The target is an Ig domain-containing protein from the Rhizobium/Agrobacterium group.

Target sequence: MTPFAVTYGGNRFAWSTRESVLVMPDVAGGSGRYVYALATATPLPAGLSFNSATGVFSGHVQVAGDFQFSILVWDSATGAMTTAVARIVVVK

Starting nanobody, numbered sequentially along the chain: EVQLVESGGGLVQAGESLRLSCAASGSIAGAEFAGWYRQPPGKQREGVAAILGEDVIDYAESVKGRFAISKANAKNTVYLQMNSLRPEDTAVYYCKVYLGGISYWGQGTQVTVSS

Modelled complex:
């Protein structure tokens, strides 16, 4: 299986409770056809959504916090699998 | 530590069905990934079907509409229902579970589909 890599490291480090969050993955390698899933037991904070087709976190998070999520990514064309971590810091 | 044992493979005629089972030695309720792979003769292992988390399911294009993956957490078992089997589905089928940062593989079960 061809390896590939996913990172969330290209996003802003910190967000205000007054703005909308947009956090996107960067993908290197693979077929270009991926499925994403949250691999963490912790629920998303209110106002934050995750799109399993794009890997994008978005929304308006009204509570300050330092949120960390594990994301499992599967390349459906090759069966390759990798994990990524997204850290989203929200401040008042 | 989890051990996986596949069963349900065998020799069938084209158009028939088989159901594969992957019995885990421990709980798979928190598995980040549960899925099936296959290795056809003379080819590389390829993905067949996956459950990511508990509810994100995907299939290889070649098996969509014919195969169905499911997971029974109470039985610590992953299933692959294979309908309308074709000779090109002939392969060793492997179960994979990713849990607690570790990938576990079964040793595989042979599926042979004759025309």
């Amino acid at each position: 299986m061809t390896p590939f890599a996913v990172t969330y490291g290209g996003n802003r480090f910190a967000w205000s409770t007054r703005e909308s969050v947009l956090v996107m993955p960067d993908v290197a390698g693979g077929s270009g056809r991926y499925v994403y899933a949250l691999a963490t037991a912790t629920p998303l904070p209110a106002g934050l959504s995750f799109n399993s087709a794009t890997g994008v976190f978005s929304g308006h998070v009204q509570v300050a916090g330092d949120f960390q999520f594990s994301i499992l990514v599967w390349d459906s064309a090759t069966g390759a699998m990798t994990t990524a971590v997204a850290r989203i810091v929200v401040v008042k | 530590e989890v051990q996986l044992v596949e069963s349900g493979g065998g020799l069938v005629q084209a158009g028939e069905s088989l159901r594969l089972s992957c019995a885990a030695s421990g709980s798979i309720a928190g598995a980040e990934f549960a899925g099936w792979y296959r290795q056809p003769p003379g080819k590389q292992r390829e993905g067949v079907a996956a459950i990511l988390g508990e509810d994100v399911i995907d299939y290889a294009e070649s098996v969509k509409g014919r195969f169905a993956i499911s997971k029974a957490n109470a039985k610590n078992t992953v299933y692959l229902q294979m309908n309308s089997l074709r000779p090109e589905d002939t392969a060793v089928y492997y179960c994979k579970v990713y849990l607690g940062g570790i990938s576990y593989w079964g040793q595989g079960t042979q599926v042979t589909v004759s025309s």

No binding measurements enter this document; every structure and effect is predicted.

## Design 1

Q: The binder's CDR1 residue Phe33 rests on the target's Leu72, Trp74 and Met81. In your view, is mutating phenylalanine 33 to tyrosine a gain or a loss for binding?

A: Seemingly a large loss, and no reliable binding pose is predicted. Tyrosine adds only a hydroxyl, which may be too bulky or polar for this hydrophobic patch. The starting design remains the incumbent.

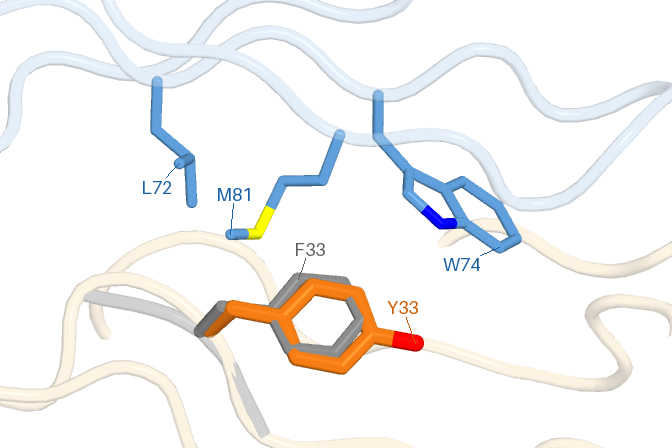
Phenylalanine 33 to tyrosine, laid onto the incumbent's pose, with the old side chain gray, the new one orange and target Leu72, Trp74 and Met81 blue. Each close-up shows one of several predicted models, with close polar atoms joined by dashes; the description keeps to bonds found in a majority of the models.

## Design 2

Q: Binder Asp58, in CDR2, touches target Val35 and Trp74 and hydrogen-bonds to Ser76. Predict how aspartate 58 to asparagine, together with phenylalanine 33 to tyrosine, affects complex formation.

A: Complex formation is predicted to be strongly disfavoured, and the pose is uncertain. Tyr33 alone is enough for such a loss, so we learn only that neutralising position 58 does not rescue it.

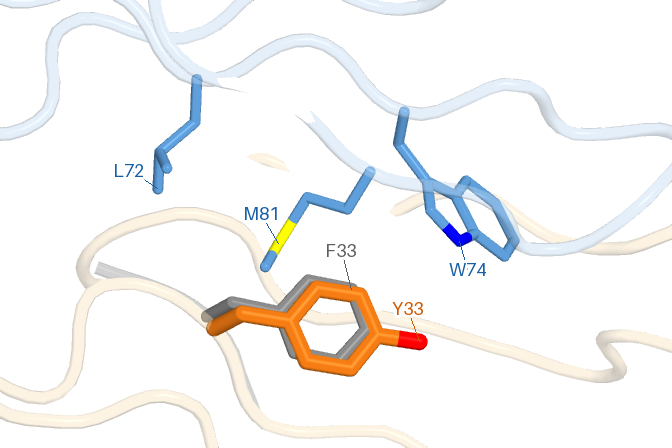
Phenylalanine 33 to tyrosine, with target Leu72, Trp74 and Met81.

## Design 3

Q: Binder Glu32, next to Phe33 in CDR1, lies against target Ala39. Should glutamate 32 to lysine and phenylalanine 33 to leucine go into affinity maturation?

A: No; the pair is predicted to undermine binding. The model cannot place the binder with confidence. The charge reversal, the lost aromatic ring or both could be responsible.

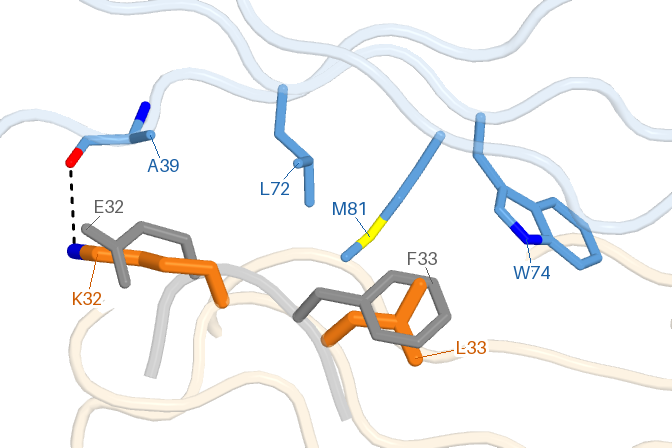
Glutamate 32 to lysine and phenylalanine 33 to leucine, with target Ala39, Leu72, Trp74 and Met81.

## Design 4

Q: At the same two binder positions, rank glutamate 32 to aspartate plus phenylalanine 33 to tryptophan against the incumbent: which binds more strongly?

A: The incumbent, by a wide predicted margin. The variant has no dependable pose. Tryptophan's larger ring system may not fit, although the shorter acid is not tested separately.

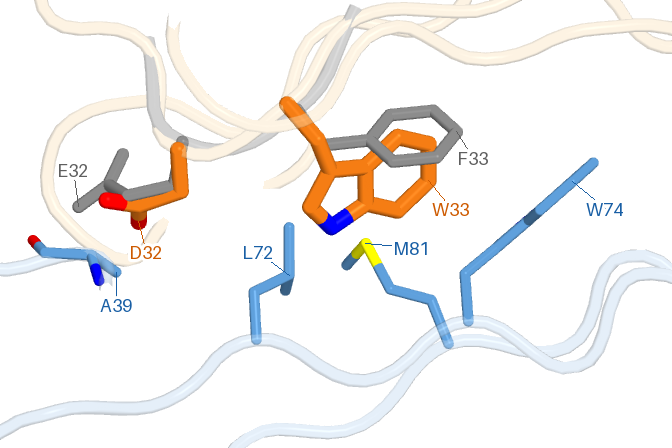
Glutamate 32 to aspartate and phenylalanine 33 to tryptophan, laid onto the incumbent's pose, with target Ala39, Leu72, Trp74 and Met81.

## Design 5

Q: Binder Tyr59, in CDR2, only grazes target Trp74 and Ser76. Is tyrosine 59 to aspartate, with phenylalanine 33 to glutamate, predicted to strengthen or weaken binding?

A: It is predicted to weaken it greatly, leaving no trustworthy pose. Burying a carboxylate against a hydrophobic patch is costly, making Glu33 the likelier cause, though Asp59 may contribute.

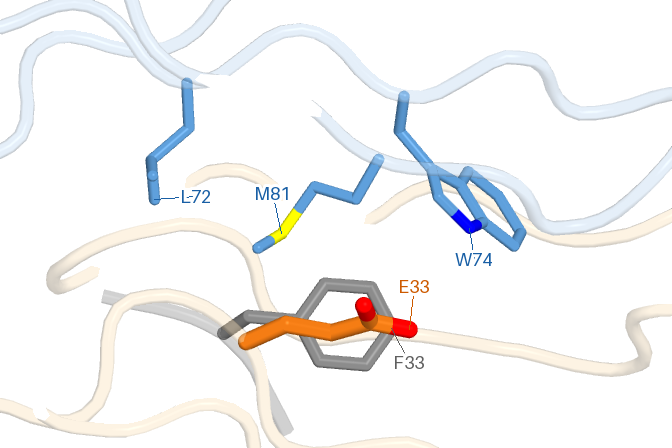
Phenylalanine 33 to glutamate, with target Leu72, Trp74 and Met81.

## Design 6

Q: Binder Val56, in CDR2, contacts target Ala37 and Ser52. Would you call valine 56 to serine, with phenylalanine 33 to tryptophan, a gain or a loss?

A: A large predicted loss, again without a settled pose. Serine offers less nonpolar surface, but Trp33 has now fared badly with two different partners, which casts more suspicion on it.

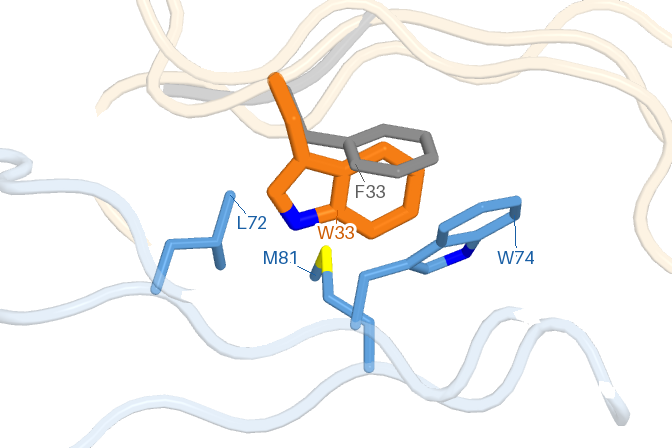
Phenylalanine 33 to tryptophan, laid onto the incumbent's pose, with target Leu72, Trp74 and Met81.

## Design 7

Q: Binder Glu32 touches only target Ala39. Predict the effect of glutamate 32 to phenylalanine on complex formation.

A: Complex formation is predicted to be favoured. Phe32 keeps Ala39 and also reaches Thr40 in the same target loop. The ring probably covers this surface better than a flexible glutamate that makes no hydrogen bond there. This design becomes the incumbent.

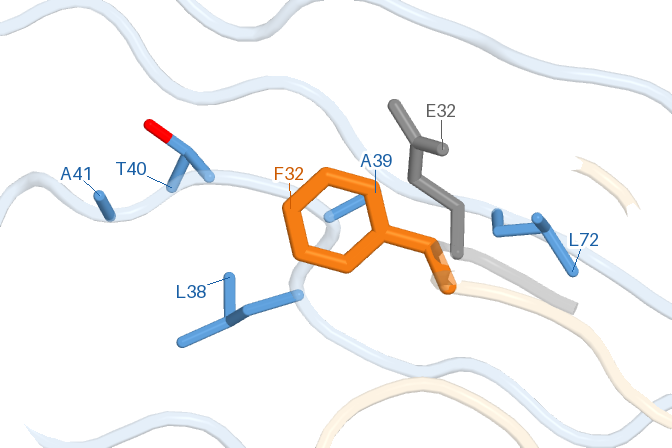
Glutamate 32 to phenylalanine, with target Ala39, Thr40 and Leu72.

## Design 8

Q: Binder Val56 still sits against target Ala37 and Ser52. Should valine 56 to leucine go forward?

A: It is optional; predicted binding is about the same. Leu56 trades both contacts for target Val35, and a backbone hydrogen bond appears between binder Gly47 and target Thr78. The gains and losses apparently cancel, and the incumbent keeps valine.

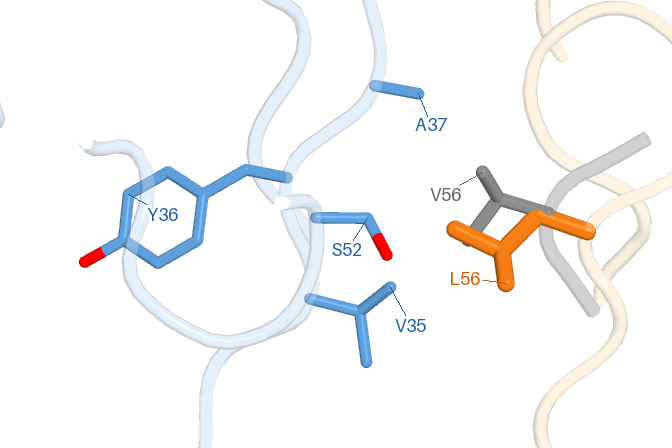
Valine 56 to leucine, with target Val35, Ala37 and Ser52.

## Design 9

Q: In the binder's CDR3, Tyr98 covers target Leu72, Met81 and Thr83, while Ser103 brushes Met81. Which binds more strongly, the incumbent or a variant with tyrosine 98 to glutamate and serine 103 to glycine?

A: The incumbent is predicted to. Glu98 retains only Met81, Gly103 makes no lasting contact, and binder Lys96 loses its hold on Met81. Exchanging a broad ring for a charge on this largely nonpolar surface is the likelier cause.

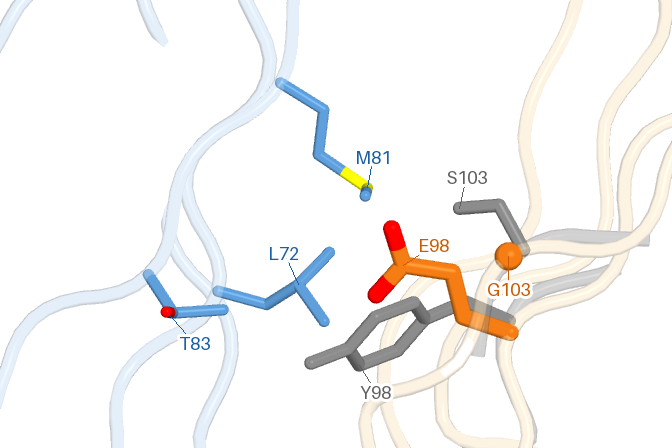
Tyrosine 98 to glutamate and serine 103 to glycine, with target Leu72, Met81 and Thr83.

## Design 10

Q: Binder Phe32 lies on target Ala39 and Thr40, and Tyr98 on Leu72, Met81 and Thr83. Do phenylalanine 32 to tyrosine and tyrosine 98 to serine together strengthen or weaken binding?

A: They are predicted to weaken it. Tyr32 leaves the target loop for Leu72, Ser98 scarcely reaches Met81, and binder Lys96 again loses Met81. Both designs lacking Tyr98 fall behind, suggesting that its ring matters, though neither isolates it.

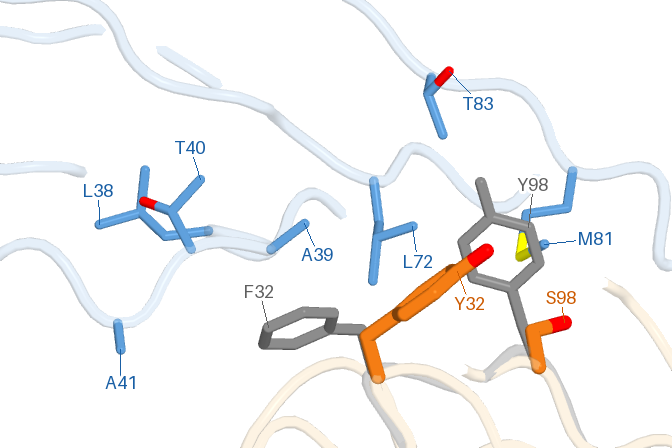
Phenylalanine 32 to tyrosine and tyrosine 98 to serine, with target Ala39, Thr40, Leu72, Met81 and Thr83.

## Design 11

Q: Binder Phe33 contacts target Leu72, Trp74 and Met81, and CDR3 residue Lys96 also leans on Met81. Is phenylalanine 33 to leucine with lysine 96 to methionine a gain or a loss?

A: Seemingly a loss in predicted binding. Both new side chains keep their predecessors' partners, though binder Phe32 slips off target Thr40. The contacts explain little; perhaps leucine fills the patch less well than a flat ring.

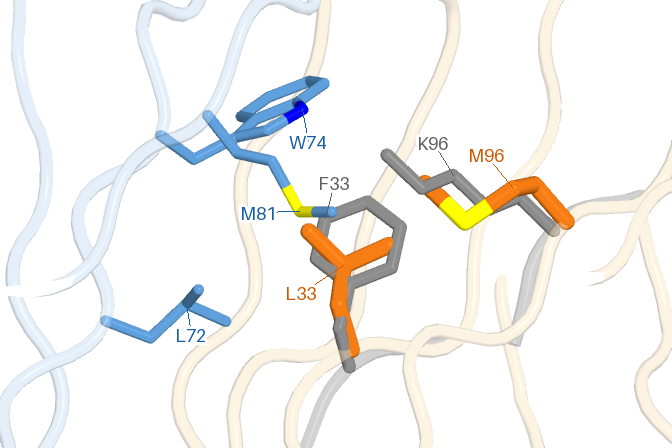
Phenylalanine 33 to leucine and lysine 96 to methionine, with target Leu72, Trp74 and Met81.

## Design 12

Q: Binder Phe32 rests on target Ala39 and Thr40, while Glu54 in CDR2 has no persistent target contact. Predict the outcome of phenylalanine 32 to aspartate with glutamate 54 to arginine.

A: Complex formation is predicted to be strongly favoured, and this becomes the incumbent. Asp32 touches target Ala39 and Leu72 and hydrogen-bonds to both the backbone and side chain of Thr40. The backbones of binder Ala31 and Gly53 also bond to Thr40, and binder Leu52 gains target Val73, although Lys96 leaves Met81. Arg54 merely skims Thr40.

A short carboxylate can accept hydrogen bonds that a phenyl ring cannot, so the new network is a plausible reason, but the credit belongs to the pair. Design 4 also carried Asp32, which suggests that Trp33 was the trouble there.

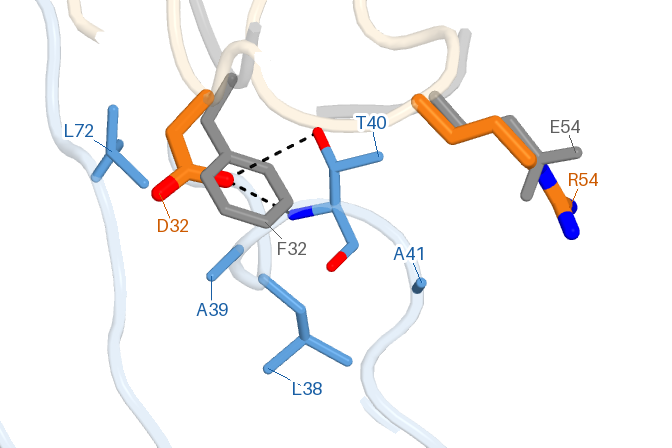
Phenylalanine 32 to aspartate and glutamate 54 to arginine, with target Ala39, Thr40 and Leu72.

## Design 13

Q: Binder Phe33 now contacts target Trp74 and Met81, and CDR2 residue Leu52 spans Ala37, Leu72, Val73 and Trp74. Should phenylalanine 33 to alanine and leucine 52 to threonine be adopted?

A: No; they are predicted to undermine binding severely, and no convincing pose remains. Shrinking both side chains probably hollows out the hydrophobic centre of the interface.

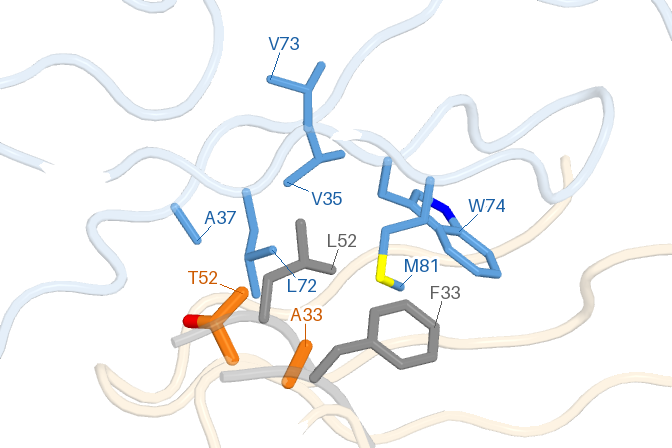
Phenylalanine 33 to alanine and leucine 52 to threonine, with target Ala37, Leu72, Val73, Trp74 and Met81.

## Design 14

Q: Binder Ile57 in CDR2 and Ile102 in CDR3 make no regular contact with the target. How does isoleucine 57 to lysine plus isoleucine 102 to valine rank against the incumbent?

A: They look equivalent in the prediction. Neither new residue engages the target, which probably explains why even an added charge is tolerated. The incumbent stays.

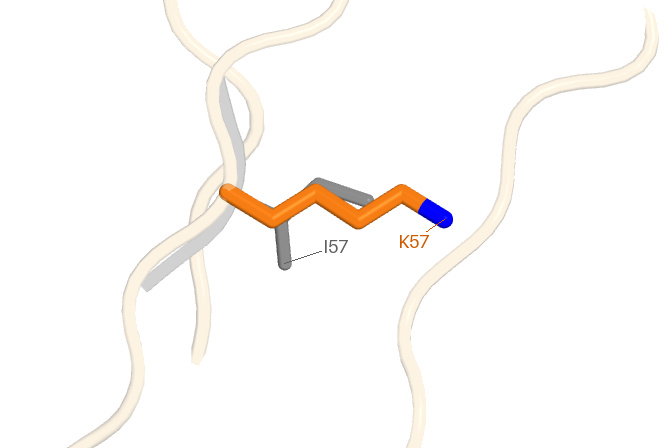
Isoleucine 57 to lysine, with no target residue near enough to draw.

## Design 15

Q: Binder Gly30, in CDR1, grazes target Thr40, while Asp58 touches Val35 and Trp74 and hydrogen-bonds to Ser76. Does glycine 30 to asparagine with aspartate 58 to alanine strengthen or weaken binding?

A: It is predicted to strengthen it, making a new incumbent. Asn30 still only grazes Thr40, and Ala58 keeps Val35 and Trp74 but gives up Ser76. Binder Gly47 gains a backbone hydrogen bond to target Thr78, and binder Lys64 no longer sits near the like-charged target Arg33.

Removing a charge beside nonpolar residues may be worth more than the lost hydrogen bond, though neither mutation is tested alone. The Gly47 bond also appeared in design 8 without a net gain.

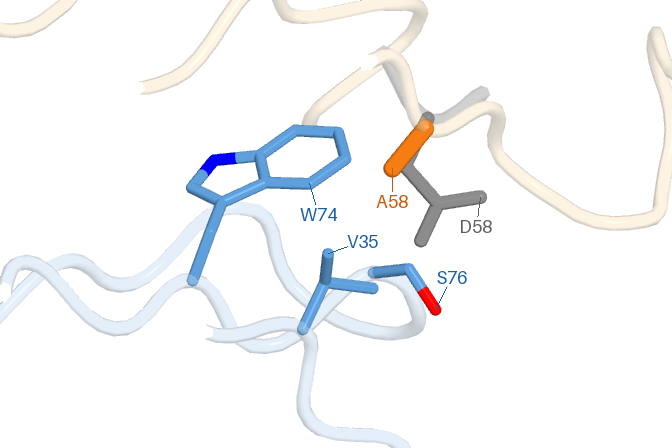
Aspartate 58 to alanine, with target Val35, Trp74 and Ser76.

## Design 16

Q: Binder Phe33 sits on target Trp74 and Met81, and Tyr59 lightly touches Trp74 and Ser76. Is phenylalanine 33 to tyrosine with tyrosine 59 to methionine a gain or a loss?

A: A large predicted loss. Tyr33 keeps both partners and Met59 brushes Trp74, but their neighbours suffer. The binder's framework Tyr37 loses its hydrogen bond to Trp74, Ala50 loses Trp74, and Leu52 loses target Leu72. Given design 1, the extra hydroxyl probably disturbs the surrounding fit.

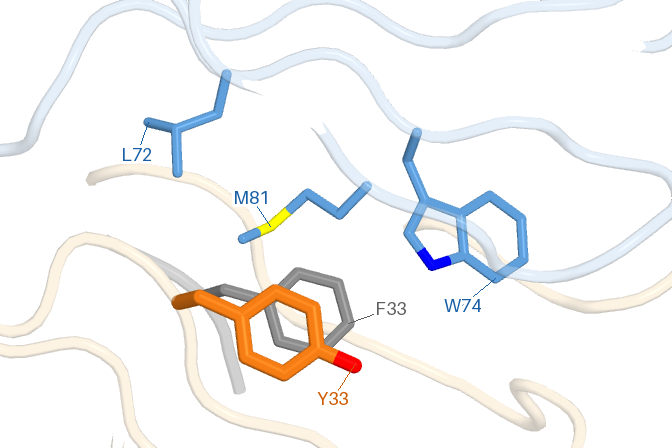
Phenylalanine 33 to tyrosine, with target Leu72, Trp74 and Met81.

## Design 17

Q: Binder Phe33 contacts target Trp74 and Met81, and Arg54 skims Thr40. Predict the outcome of phenylalanine 33 to threonine with arginine 54 to valine.

A: Complex formation is predicted to be strongly disfavoured. Val54 settles against Thr40, but Thr33 retains only Met81. Binder Tyr37 loses its bond to Trp74, and Leu52 loses target Leu72 and Val73. Threonine is probably too small to support this cluster, though losing the arginine may also matter.

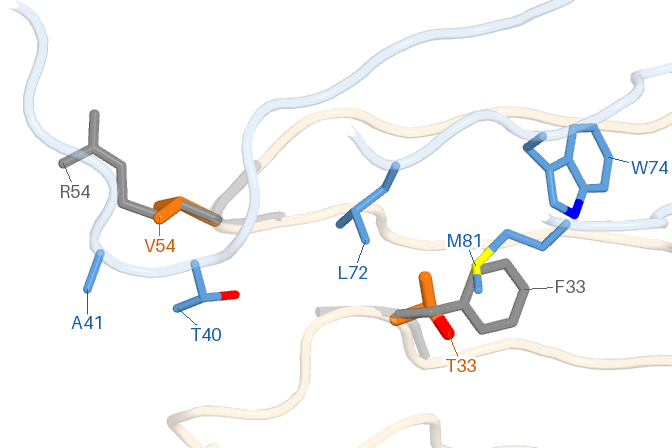
Phenylalanine 33 to threonine and arginine 54 to valine, with target Thr40, Trp74 and Met81.

## Design 18

Q: The backbone of binder Gly53, in CDR2, hydrogen-bonds to target Thr40. Should glycine 53 to lysine be taken forward?

A: No; predicted binding falls sharply, and the pose becomes unreliable. Glycine probably permits a close approach or a backbone shape that lysine cannot match.

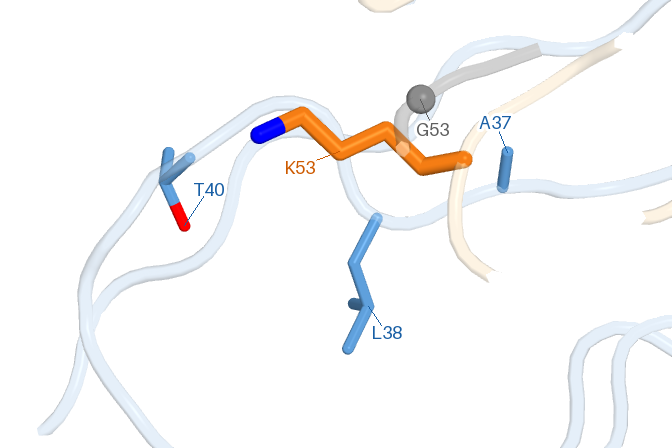
Glycine 53 to lysine, with target Ala37, Leu38 and Thr40.

## What the predictions favour

Design 15 is the best overall, with a confidently modelled interface and far better predicted binding than the start. It carries glycine 30 to asparagine, glutamate 32 to aspartate, glutamate 54 to arginine and aspartate 58 to alanine.

Final sequence: EVQLVESGGGLVQAGESLRLSCAASGSIANADFAGWYRQPPGKQREGVAAILGRDVIAYAESVKGRFAISKANAKNTVYLQMNSLRPEDTAVYYCKVYLGGISYWGQGTQVTVSS

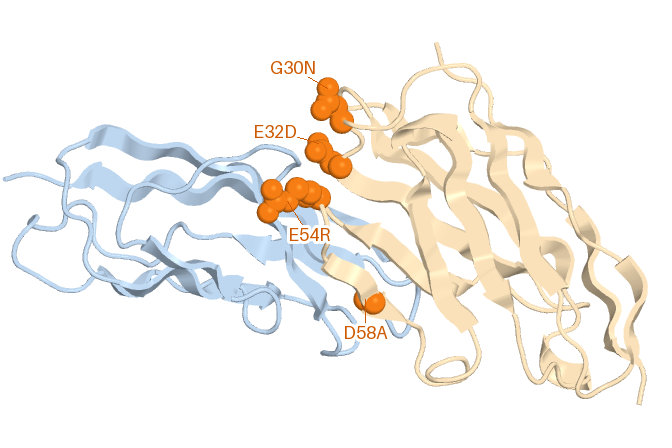
The final complex, with the target pale blue, the binder pale orange and side chains that differ from the start as orange spheres.

The predictions favour close nonpolar packing on the target's strands around Leu72, Trp74 and Met81. Binder position 33 wants phenylalanine, since every design replacing it falls behind. Leu52, Ala50 and the aromatic Tyr98 extend that packing, and Tyr37 hydrogen-bonds to target Trp74 and the backbone of Gly79.

At the target's Thr40 loop, they favour hydrogen bonds from a short acid at binder position 32 and from the backbones of Ala31 and Gly53, with the acid's benefit seen only alongside Arg54. Binder position 58 does well with a small nonpolar side chain, at least alongside Asn30, and position 56 accepts valine or leucine. At the edge, binder Glu61 forms a salt bridge with target Arg33, though no mutation tests it.

The changes to avoid, on these predictions, are enlarging, shrinking or adding polarity to binder Phe33, putting a bulky residue at Gly53 and, less certainly, replacing Leu52 or Tyr98 with smaller polar side chains.